# Fitting a nanobody to a Vibrionaceae thioredoxin family protein

The surface to be covered is mostly helix, with short stretches of loop beside it. It is largely greasy, built from leucine, valine and alanine, but asparagines and serines break up the grease and an arginine puts a positive charge within reach. A binder therefore has to offer nonpolar side chains and still find partners for the polar and charged groups.

The target is a thioredoxin family protein from Vibrionaceae, and the sequence may be one domain of it: MIRFLFLPLLLVSSMAAARPDNIYDPSRDAFSDYQNARISASSKHQNIFVIAGGNWCSYCYKFERNLKESALDLVIENNFILMKANFGDGNDNERFFSLFPEITIYPHIMIISPEGKLLESTVPSTESEFRGLLSKYAVTATSA

The binder is a nanobody, and this is the first baseline: EVQLVESGGGLVQAGGSLRLSCVASGITISNDVLAWYRQPPGNERDWVATIHDGLTAYADSVKGRFTVSRDNAKNTLYLQMNSLEPEDTATYYCWDVDAKIWGQGTLVTVSS

Predicted structure:
């Protein structure tokens, strides 16, 4: 008594559980993403804005929600090369993170020049402090 | 009593320009995230532009035609609207993201 219908049940069961939307992709190679970000940053004359975190990080979700509610996510995308770097969930992205000082608290912000110089590495404690980073490190079209 | 008051709306021919103002009283807006939204007749309120300090972002439908700016000395947010199209007809609202305050709106009508 062998039935070929077991295979369809496995495919359906992989879609059975609704999960919170992931905000990080553990399958991505952050070192490769960083190389692409450097190319874009050089071409657009913009700094790279790195947000390090993971889908296990409840404060990372709160941070992302706050960005969307204030439309600061759009301001970041317009004025920086935005890069999200996954840590955890089976991919610590060690090759990427070893380029920079150790990160122990998430979400962690790094701002990197097109030349690869680390300009800022911090965990902003307030929205005012975070917004100050945008003003300080953005390269606007009106800058000489 | 904290208020945002928009002005500068009116009737304009397609291809024309308008400059909207949003004057704040009872608060200082110089460090706030500020935005313009618009509500076309019979539709929901749509995002138009955001400014934080000198950093800006625009909806695709207005890029290259609209410019958001701020004058901190006058406690005022501006929207310069060029090359207006009939589809830009809406009530325009300013929004202070931090204070969570809407203005009352100013009507812009673009005739063909």
């Amino acid at each position: 008594m062998i039935r070929f219908l077991f295979l369809p049940l496995l495919l359906v069961s992989s879609m059975a559980a609704a999960r919170p939307d992931n905000i990080y992709d553990p399958s991505r190679d952050a070192f490769s993403d960083y190389q692409n970000a450097r190319i874009s940053a050089s071409s657009k004359h913009q700094n790279i804005f790195v947000i390090a975190g993971g889908n296990w990080c409840s404060y990372c979700y709160k941070f992302e929600r706050n960005l969307k509610e204030s439309a600061l996510d759009l301001v970041i995308e317009n004025n920086f090369i935005l890069m999200k770097a996954n840590f955890g969930d089976g991919n610590d992205n060690e090759r990427f993170f070893s380029l920079f000082p150790e990160i122990t608290i998430y979400p962690h912000i790094m701002i990197i020049s097109p030349e690869g110089k680390l300009l800022e590495s911090t965990v902003p404690s307030t929205e005012s402090e975070f917004r100050g980073l945008l003003s300080k490190y953005a390269v606007t079209a009106t800058s000489a | 009593e904290v208020q945002l008051v928009e002005s500068g709306g009116g009737l304009v021919q397609a291809g024309g320009s308008l400059r909207l103002s949003c004057v704040a009283s009872g608060i200082t807006i110089s460090n706030d995230v500020l935005a313009w939204y618009r509500q076309p007749p019979g539709n929901e309120r749509d995002w138009v532009a955001t400014i934080h300090d000198g950093l800006t972002a625009y909806a695709d439908s207005v890029k290259g035609r609209f410019t958001v700016s701020r004058d901190n000395a006058k406690n005022t947010l501006y929207l310069q609207m060029n090359s207006l199209e009939p589809e830009d007809t809406a009530t325009y609202y300013c929004w202070d993201v931090d204070a969570k305050i809407w203005g009352q709106g100013t009507l812009v009508t673009v005739s063909s």

On the target, the greasy residues are A71, L72, L74, V75, L134 and A138, the polar ones include S70, N78, N79 and S135, and the arginine is R131. On the binder, the replacements fall in CDR1 (V33), CDR2 (positions 50 to 58) and CDR3 (V97 and D98). Every structure and every outcome below is a model's opinion of the interface, not a laboratory measurement. The starting binder has no pose that the prediction supports with confidence.

## Step 1: T56D

The binder bearing T56→D is predicted to stick to the target less well than the baseline, so T56 stays. The replacement swaps a small, neutral, polar side chain in CDR2 for a negatively charged one. Neither version has a trustworthy pose, so there are no contacts from which to explain the drop.

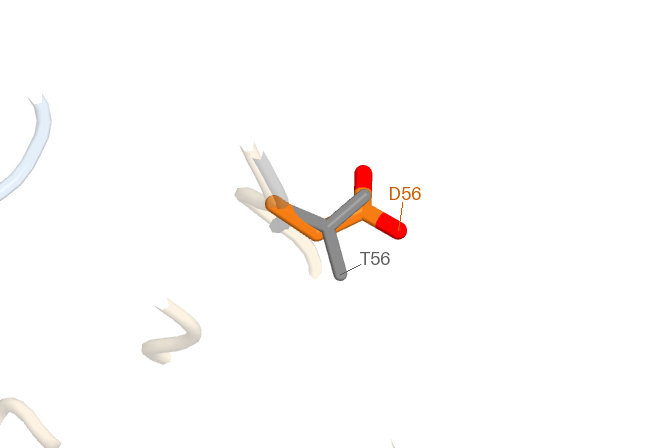
T56→D in close-up, with the old side chain in gray and the new one in orange; the old binder is laid onto the new pose, and no target residue (these would be blue) is close enough to be drawn. Here and below, any dashes link polar atoms that lie close in one sampled model; the discussion ignores those that don't recur across predictions.

## Step 2: L55F/T56G

Against the baseline, L55→F/T56→G is predicted to leave a poorer binder, and neither replacement is kept. Position 55 goes from a branched nonpolar side chain to a larger aromatic one, while its neighbor loses its side chain altogether. Again no reliable pose exists before or after, so the result can't be traced to a contact or to one of the pair.

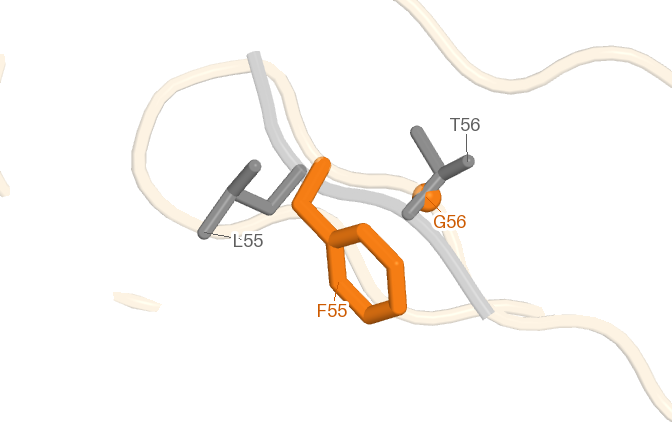
L55→F and T56→G in close-up, the old binder laid onto the new pose, with no target residue near enough to be drawn.

## Step 3: H52M

The H52→M mutant should bind the target far more avidly than the baseline, by this prediction, and M52 is carried forward. The complex now has a confident pose. In it, M52 in CDR2 sits against the target's L72, R131 and L134. A likely reason is that methionine, being nonpolar and flexible, suits a leucine-lined site better than the more polar histidine.

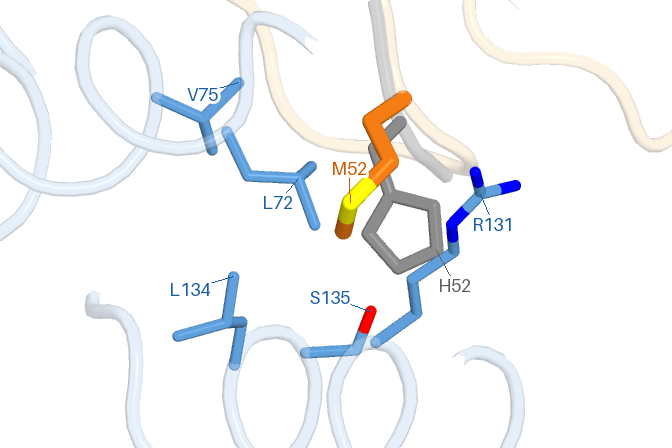
H52→M in close-up, with the target's L72, V75, R131, L134 and S135.

## Step 4: M52Y

The binder bearing M52→Y is predicted to stick to the target far less well than the baseline, so M52 stays. Y52 still touches the target's L72 and R131 but loses L134, and the binder's Y58 gives up its backbone hydrogen bond to N78. New contacts from V33 to L72, T50 to V75 and L55 to N79 don't make up for this. The bulk and stiffness of the aromatic ring may be what this site tolerates poorly.

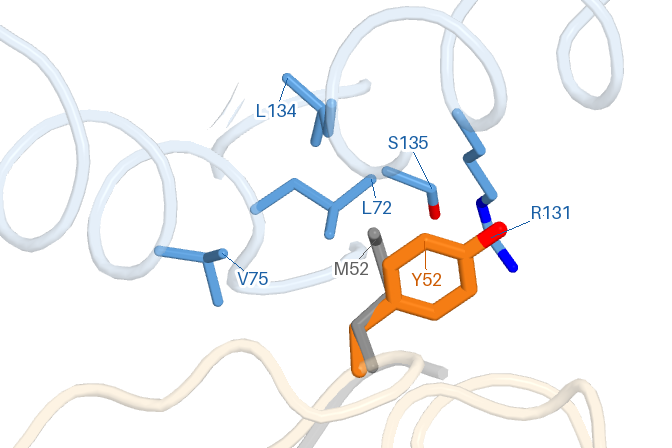
M52→Y in close-up, with the target's L72, V75, R131, L134 and S135.

## Step 5: D53M/G54D/L55I

Against the baseline, D53→M/G54→D/L55→I is predicted to leave a better binder, and all three replacements are carried forward. D53 had a hydrogen bond to the target's S135; M53 instead lies against R131 and S135. Residue 54 has no steady contact in either form. At 55, leucine touched V75, L134 and A138, whereas isoleucine meets S135 and A138. The added nonpolar surface at 53 may help, but the three changes came together and none can be credited alone.

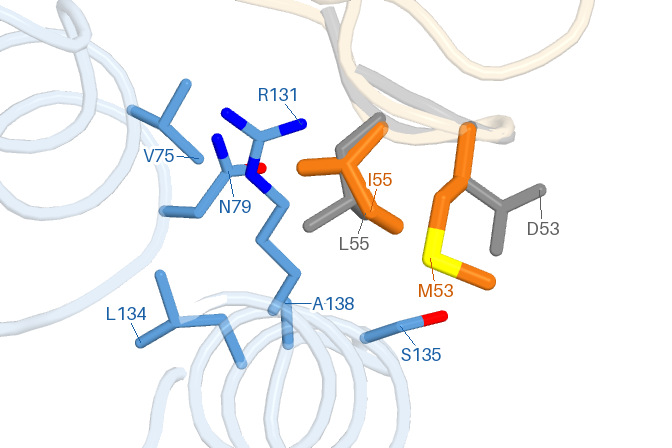
D53→M and L55→I in close-up, with the target's V75, N79, R131, L134, S135 and A138.

## Step 6: Y58T/V97S/D98Q

The Y58→T/V97→S/D98→Q mutant should bind the target less avidly than the baseline, according to the prediction, and the baseline stands. T58 keeps the backbone hydrogen bond to the target's N78. In CDR3, V97 rested on S70 and A71; S97 keeps only S70, adding a hydrogen bond to its backbone. D98 formed a salt bridge with R131, and neutral Q98 has only faint contacts there. Losing that charge pairing is a plausible cause, though the trio can't be separated.

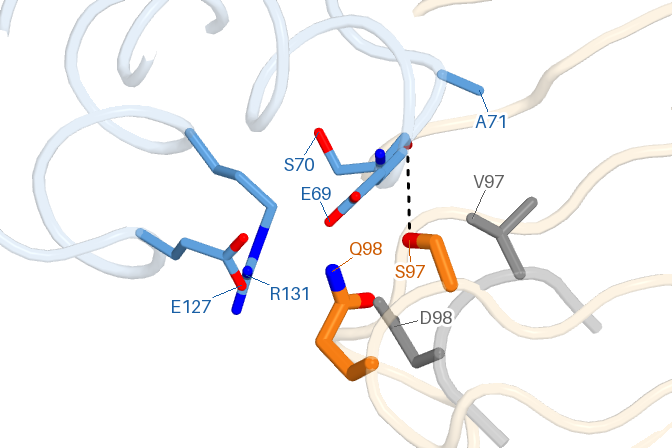
V97→S and D98→Q in close-up, with the target's E69, S70, A71, E127 and R131.

## Step 7: A57T

The binder bearing A57→T is predicted to stick to the target far less well than the baseline, so A57 is retained. T57 still touches the target's N78 and even gains a hydrogen bond to N79. Yet the neighboring backbone hydrogen bonds, from T56 to N79 and from Y58 to N78, both disappear, and D98 now lies near the like-charged E127. The extra size of threonine probably disturbs a closely fitted stretch of CDR2.

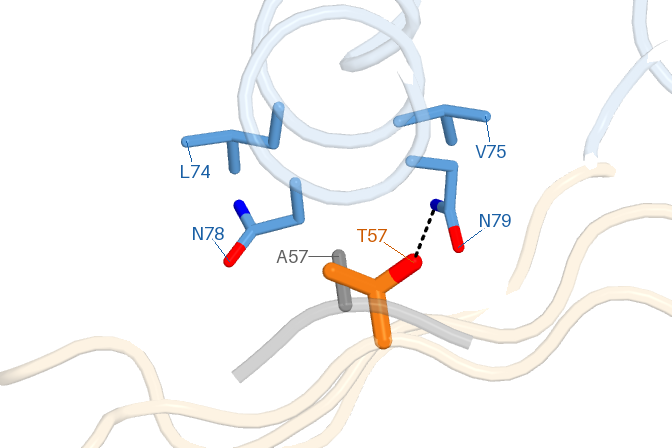
A57→T in close-up, with the target's L74, V75, N78 and N79.

## Step 8: T50S/A57R

Against the baseline, T50→S/A57→R is predicted to leave a far poorer binder, and neither replacement is kept. T50 had only a light touch on the target's V75, while A57 sat against N78. With both changed, the confident pose is gone. Arginine is far larger than alanine and carries a charge, which may be too much for position 57, but the pair was tried only together.

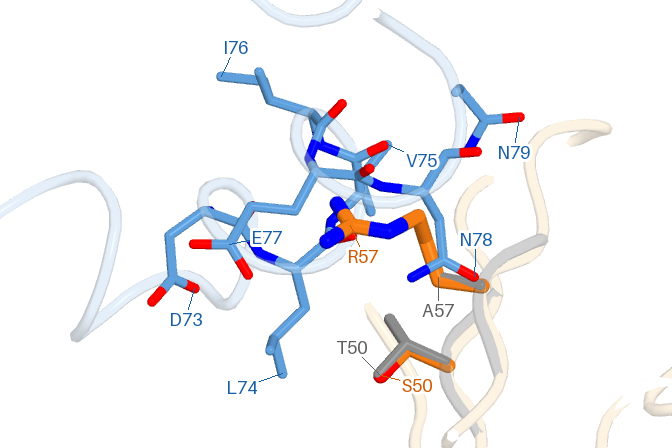
T50→S and A57→R in close-up, the variant laid onto the earlier design's pose, with target residues including L74, V75, N78 and N79.

## Step 9: T56I/Y58F/V97I

The T56→I/Y58→F/V97→I mutant should bind the target less avidly than the baseline, again as a prediction, and the baseline is unchanged. Residues 56 and 58 keep their backbone hydrogen bonds to the target's N79 and N78, whatever side chain they carry. The visible difference is in CDR3, where I97 holds S70 but loses A71. That is a small loss, and the contacts explain the result only in part.

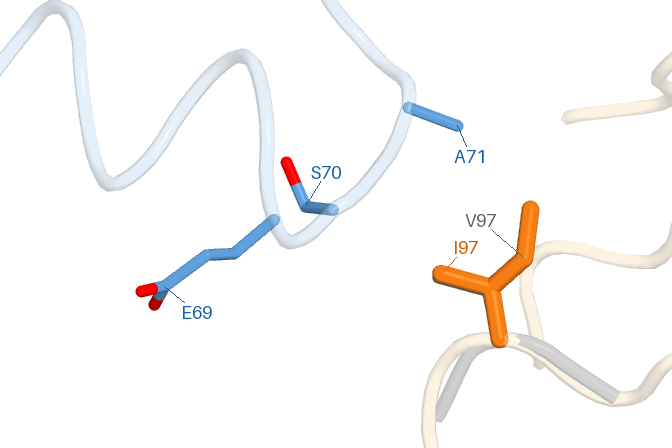
V97→I in close-up, with the target's E69, S70 and A71.

## Step 10: M52E/I55E

The binder bearing M52→E/I55→E is predicted to stick to the target far less well than the baseline, so both nonpolar residues stay. M52 had covered L72, R131 and L134, and I55 had covered S135 and A138. With two glutamates the confident pose vanishes. Placing negative charge against a largely greasy surface is the likely trouble, even with R131 nearby.

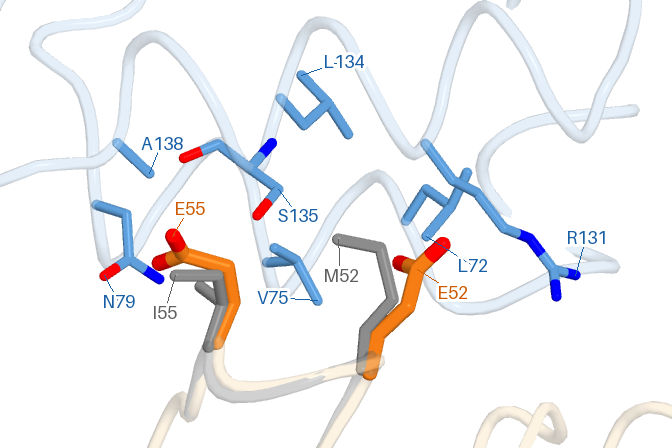
M52→E and I55→E in close-up, the variant laid onto the earlier design's pose, with target residues including L72, R131, L134, S135 and A138.

## Step 11: I55A/A57I

Against the baseline, I55→A/A57→I is predicted to leave a far poorer binder, and the baseline holds. The pair shrinks the side chain that meets the target's S135 and A138 and enlarges the one that meets N78. No confident pose survives. Too little bulk at 55, too much at 57, or both could be responsible; this step can't tell them apart.

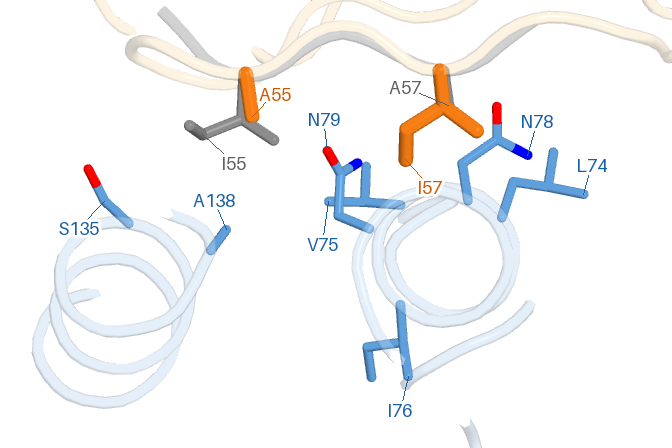
I55→A and A57→I in close-up, the variant laid onto the earlier design's pose, with target residues including V75, N78, N79, S135 and A138.

## Step 12: T50V/Y58N

The T50→V/Y58→N mutant should bind the target more avidly than the baseline, the prediction says, and both replacements are carried forward. T50 barely reached the target's V75, whereas V50 rests on A71 and L74. N58 keeps the backbone hydrogen bond to N78, and M52 adds a contact with V75. Trading a polar side chain for a nonpolar one beside alanine and leucine is a sensible explanation, though the part played by N58 is not isolated.

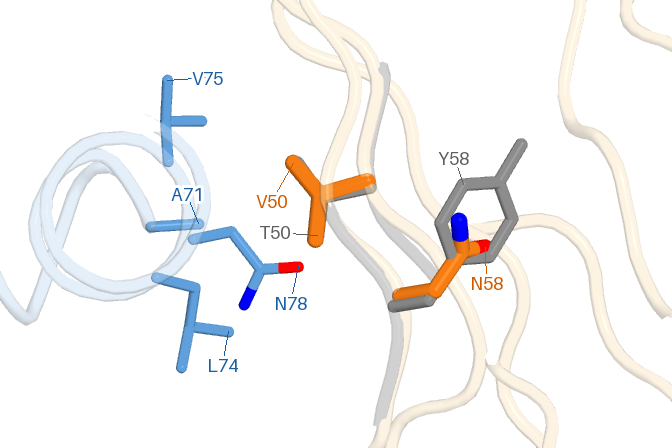
T50→V and Y58→N in close-up, with the target's A71, L74, V75 and N78.

## Step 13: D98G

The binder bearing D98→G is predicted to stick to the target less well than the baseline, so D98 stays. This replacement stands alone: the salt bridge to the target's R131 goes, and G98 makes no steady contact in its place. A new backbone hydrogen bond from N31 to R131 does not compensate. The lost charge pairing is the probable reason.

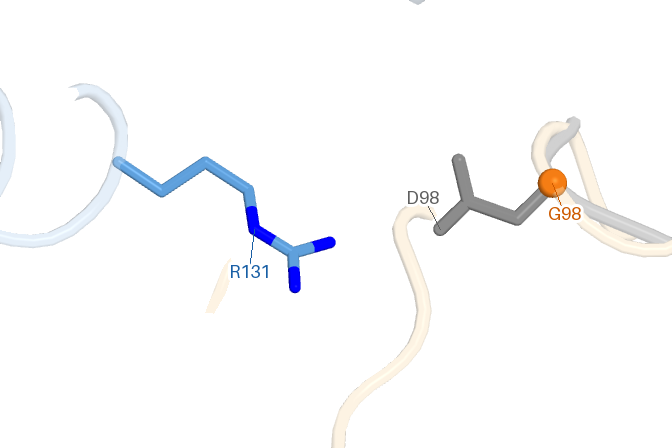
D98→G in close-up, with the target's R131.

## Step 14: V33L/M52L/M53D

Against the baseline, V33→L/M52→L/M53→D is predicted to leave a far poorer binder, and none of the three is kept. L33 gains firmer contact with the target's L72 and R131. L52, however, keeps only R131 of the four residues M52 touched, and D53 exchanges its packing on R131 and S135 for a hydrogen bond to S135. V50 and V97 both lose A71. The shrunken nonpolar contact probably matters, but blame can't be divided.

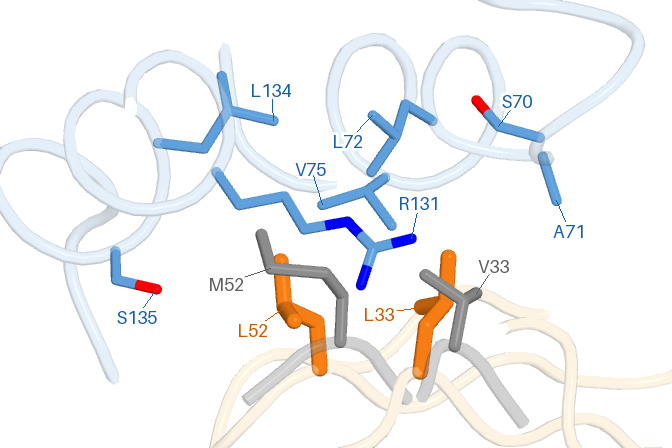
V33→L and M52→L in close-up, with target residues including A71, L72, V75, R131 and L134.

## Step 15: A57V/D98Y

The A57→V/D98→Y mutant should bind the target far less avidly than the baseline, on this prediction, and the baseline remains. V57 still meets the target's N78, and Y98 both hydrogen-bonds to R131 and lies against it. But the salt bridge is gone, as are the backbone hydrogen bonds from T56 to N79 and from N58 to N78, along with V97's contact with A71. Extra bulk at 57 and lost charge at 98 are both candidate causes.

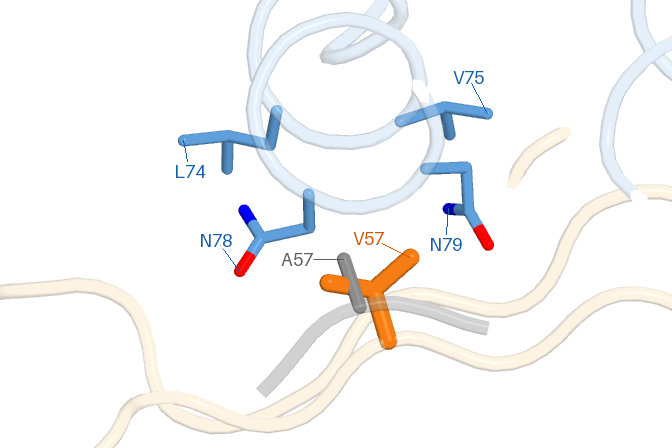
A57→V in close-up, with the target's L74, V75, N78 and N79.

## Step 16: V33L

The binder bearing V33→L is predicted to stick to the target less well than the baseline, so V33 stays. Tested alone, L33 improves its own contacts with the target's L72 and R131, yet its neighbors pay: M52 loses L72, and V50 and V97 both lose A71. The larger side chain may be crowding them.

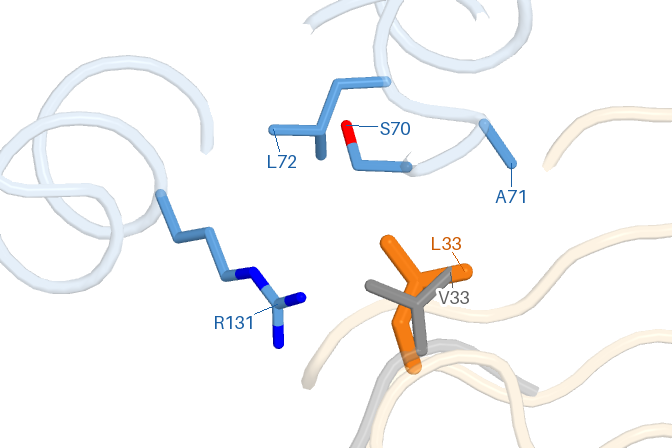
V33→L in close-up, with the target's S70, A71, L72 and R131.

## Step 17: V33Y/A57V

Against the baseline, V33→Y/A57→V is predicted to leave a far poorer binder, and neither replacement is kept. V33 had made light contact with S70, A71, L72 and R131, and A57 had rested on N78; now there is no confident pose. Both changes add bulk, which may be the problem, but their effects can't be separated.

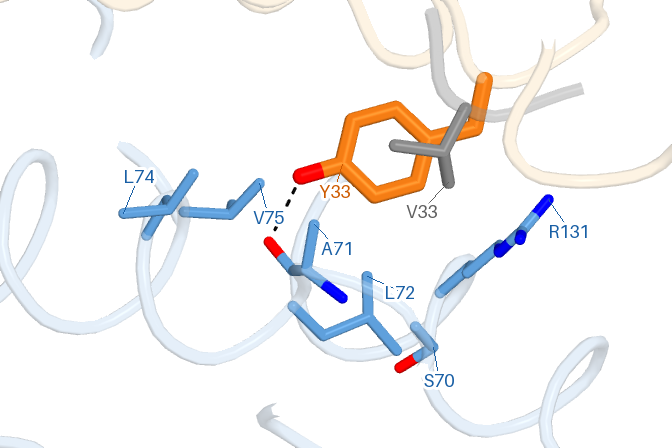
V33→Y in close-up, with target residues including A71, L72, L74 and R131.

## The best design

The best design is the baseline set at step 12, which differs from the start by T50→V, H52→M, D53→M, G54→D, L55→I and Y58→N. It is predicted to bind far better than the starting binder, with a confident interface: EVQLVESGGGLVQAGGSLRLSCVASGITISNDVLAWYRQPPGNERDWVAVIMMDITANADSVKGRFTVSRDNAKNTLYLQMNSLEPEDTATYYCWDVDAKIWGQGTLVTVSS

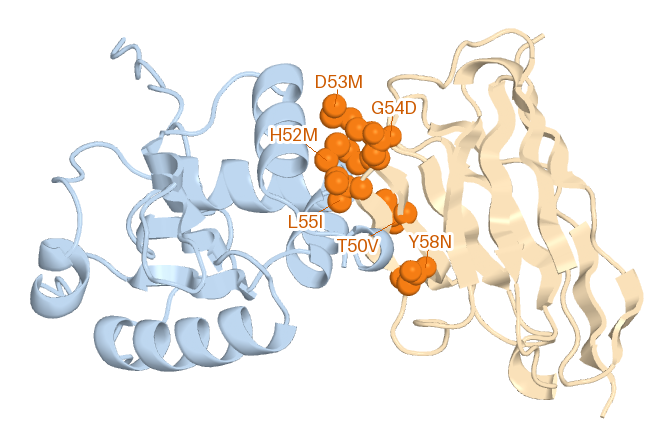
The whole final complex, with the target in pale blue, the binder in pale orange, and the side chains that differ from the start as orange spheres.

## What this target wants from a binder

The predictions favor a nonpolar CDR2 set against the greasy helix surface. Position 52 is central: methionine reaches L72, V75, R131 and L134, while histidine and tyrosine fare far worse in single comparisons, and leucine and glutamate do so in company. Nonpolar side chains also look suitable at 50 (valine, on A71 and L74), 53 (methionine, on R131 and S135) and 55 (isoleucine, on V75, N79, S135 and A138), though each arrived with other changes. The framework's W47 adds contact with L74 and was never varied.

Position 57 should stay small. Threonine alone is predicted to cost a great deal, and arginine, isoleucine and valine all appear in much poorer combinations. On either side of it, residues 56 and 58 reach N79 and N78 through their backbones, so keeping the loop's shape seems to matter more than their side chains.

At 98, a negative charge to pair with R131 is favored; glycine alone does worse, and glutamine and tyrosine do worse in company. Valine remains the best choice seen at 97, where serine and isoleucine were tried only in combinations, and at 33, where leucine alone does worse. The main things to avoid are bulk at 57 or 33, negative charge at 52 and 55, and loss of the charge at 98. A new contact is not proof of a better fit: several poorer variants gained one while their neighbors lost others.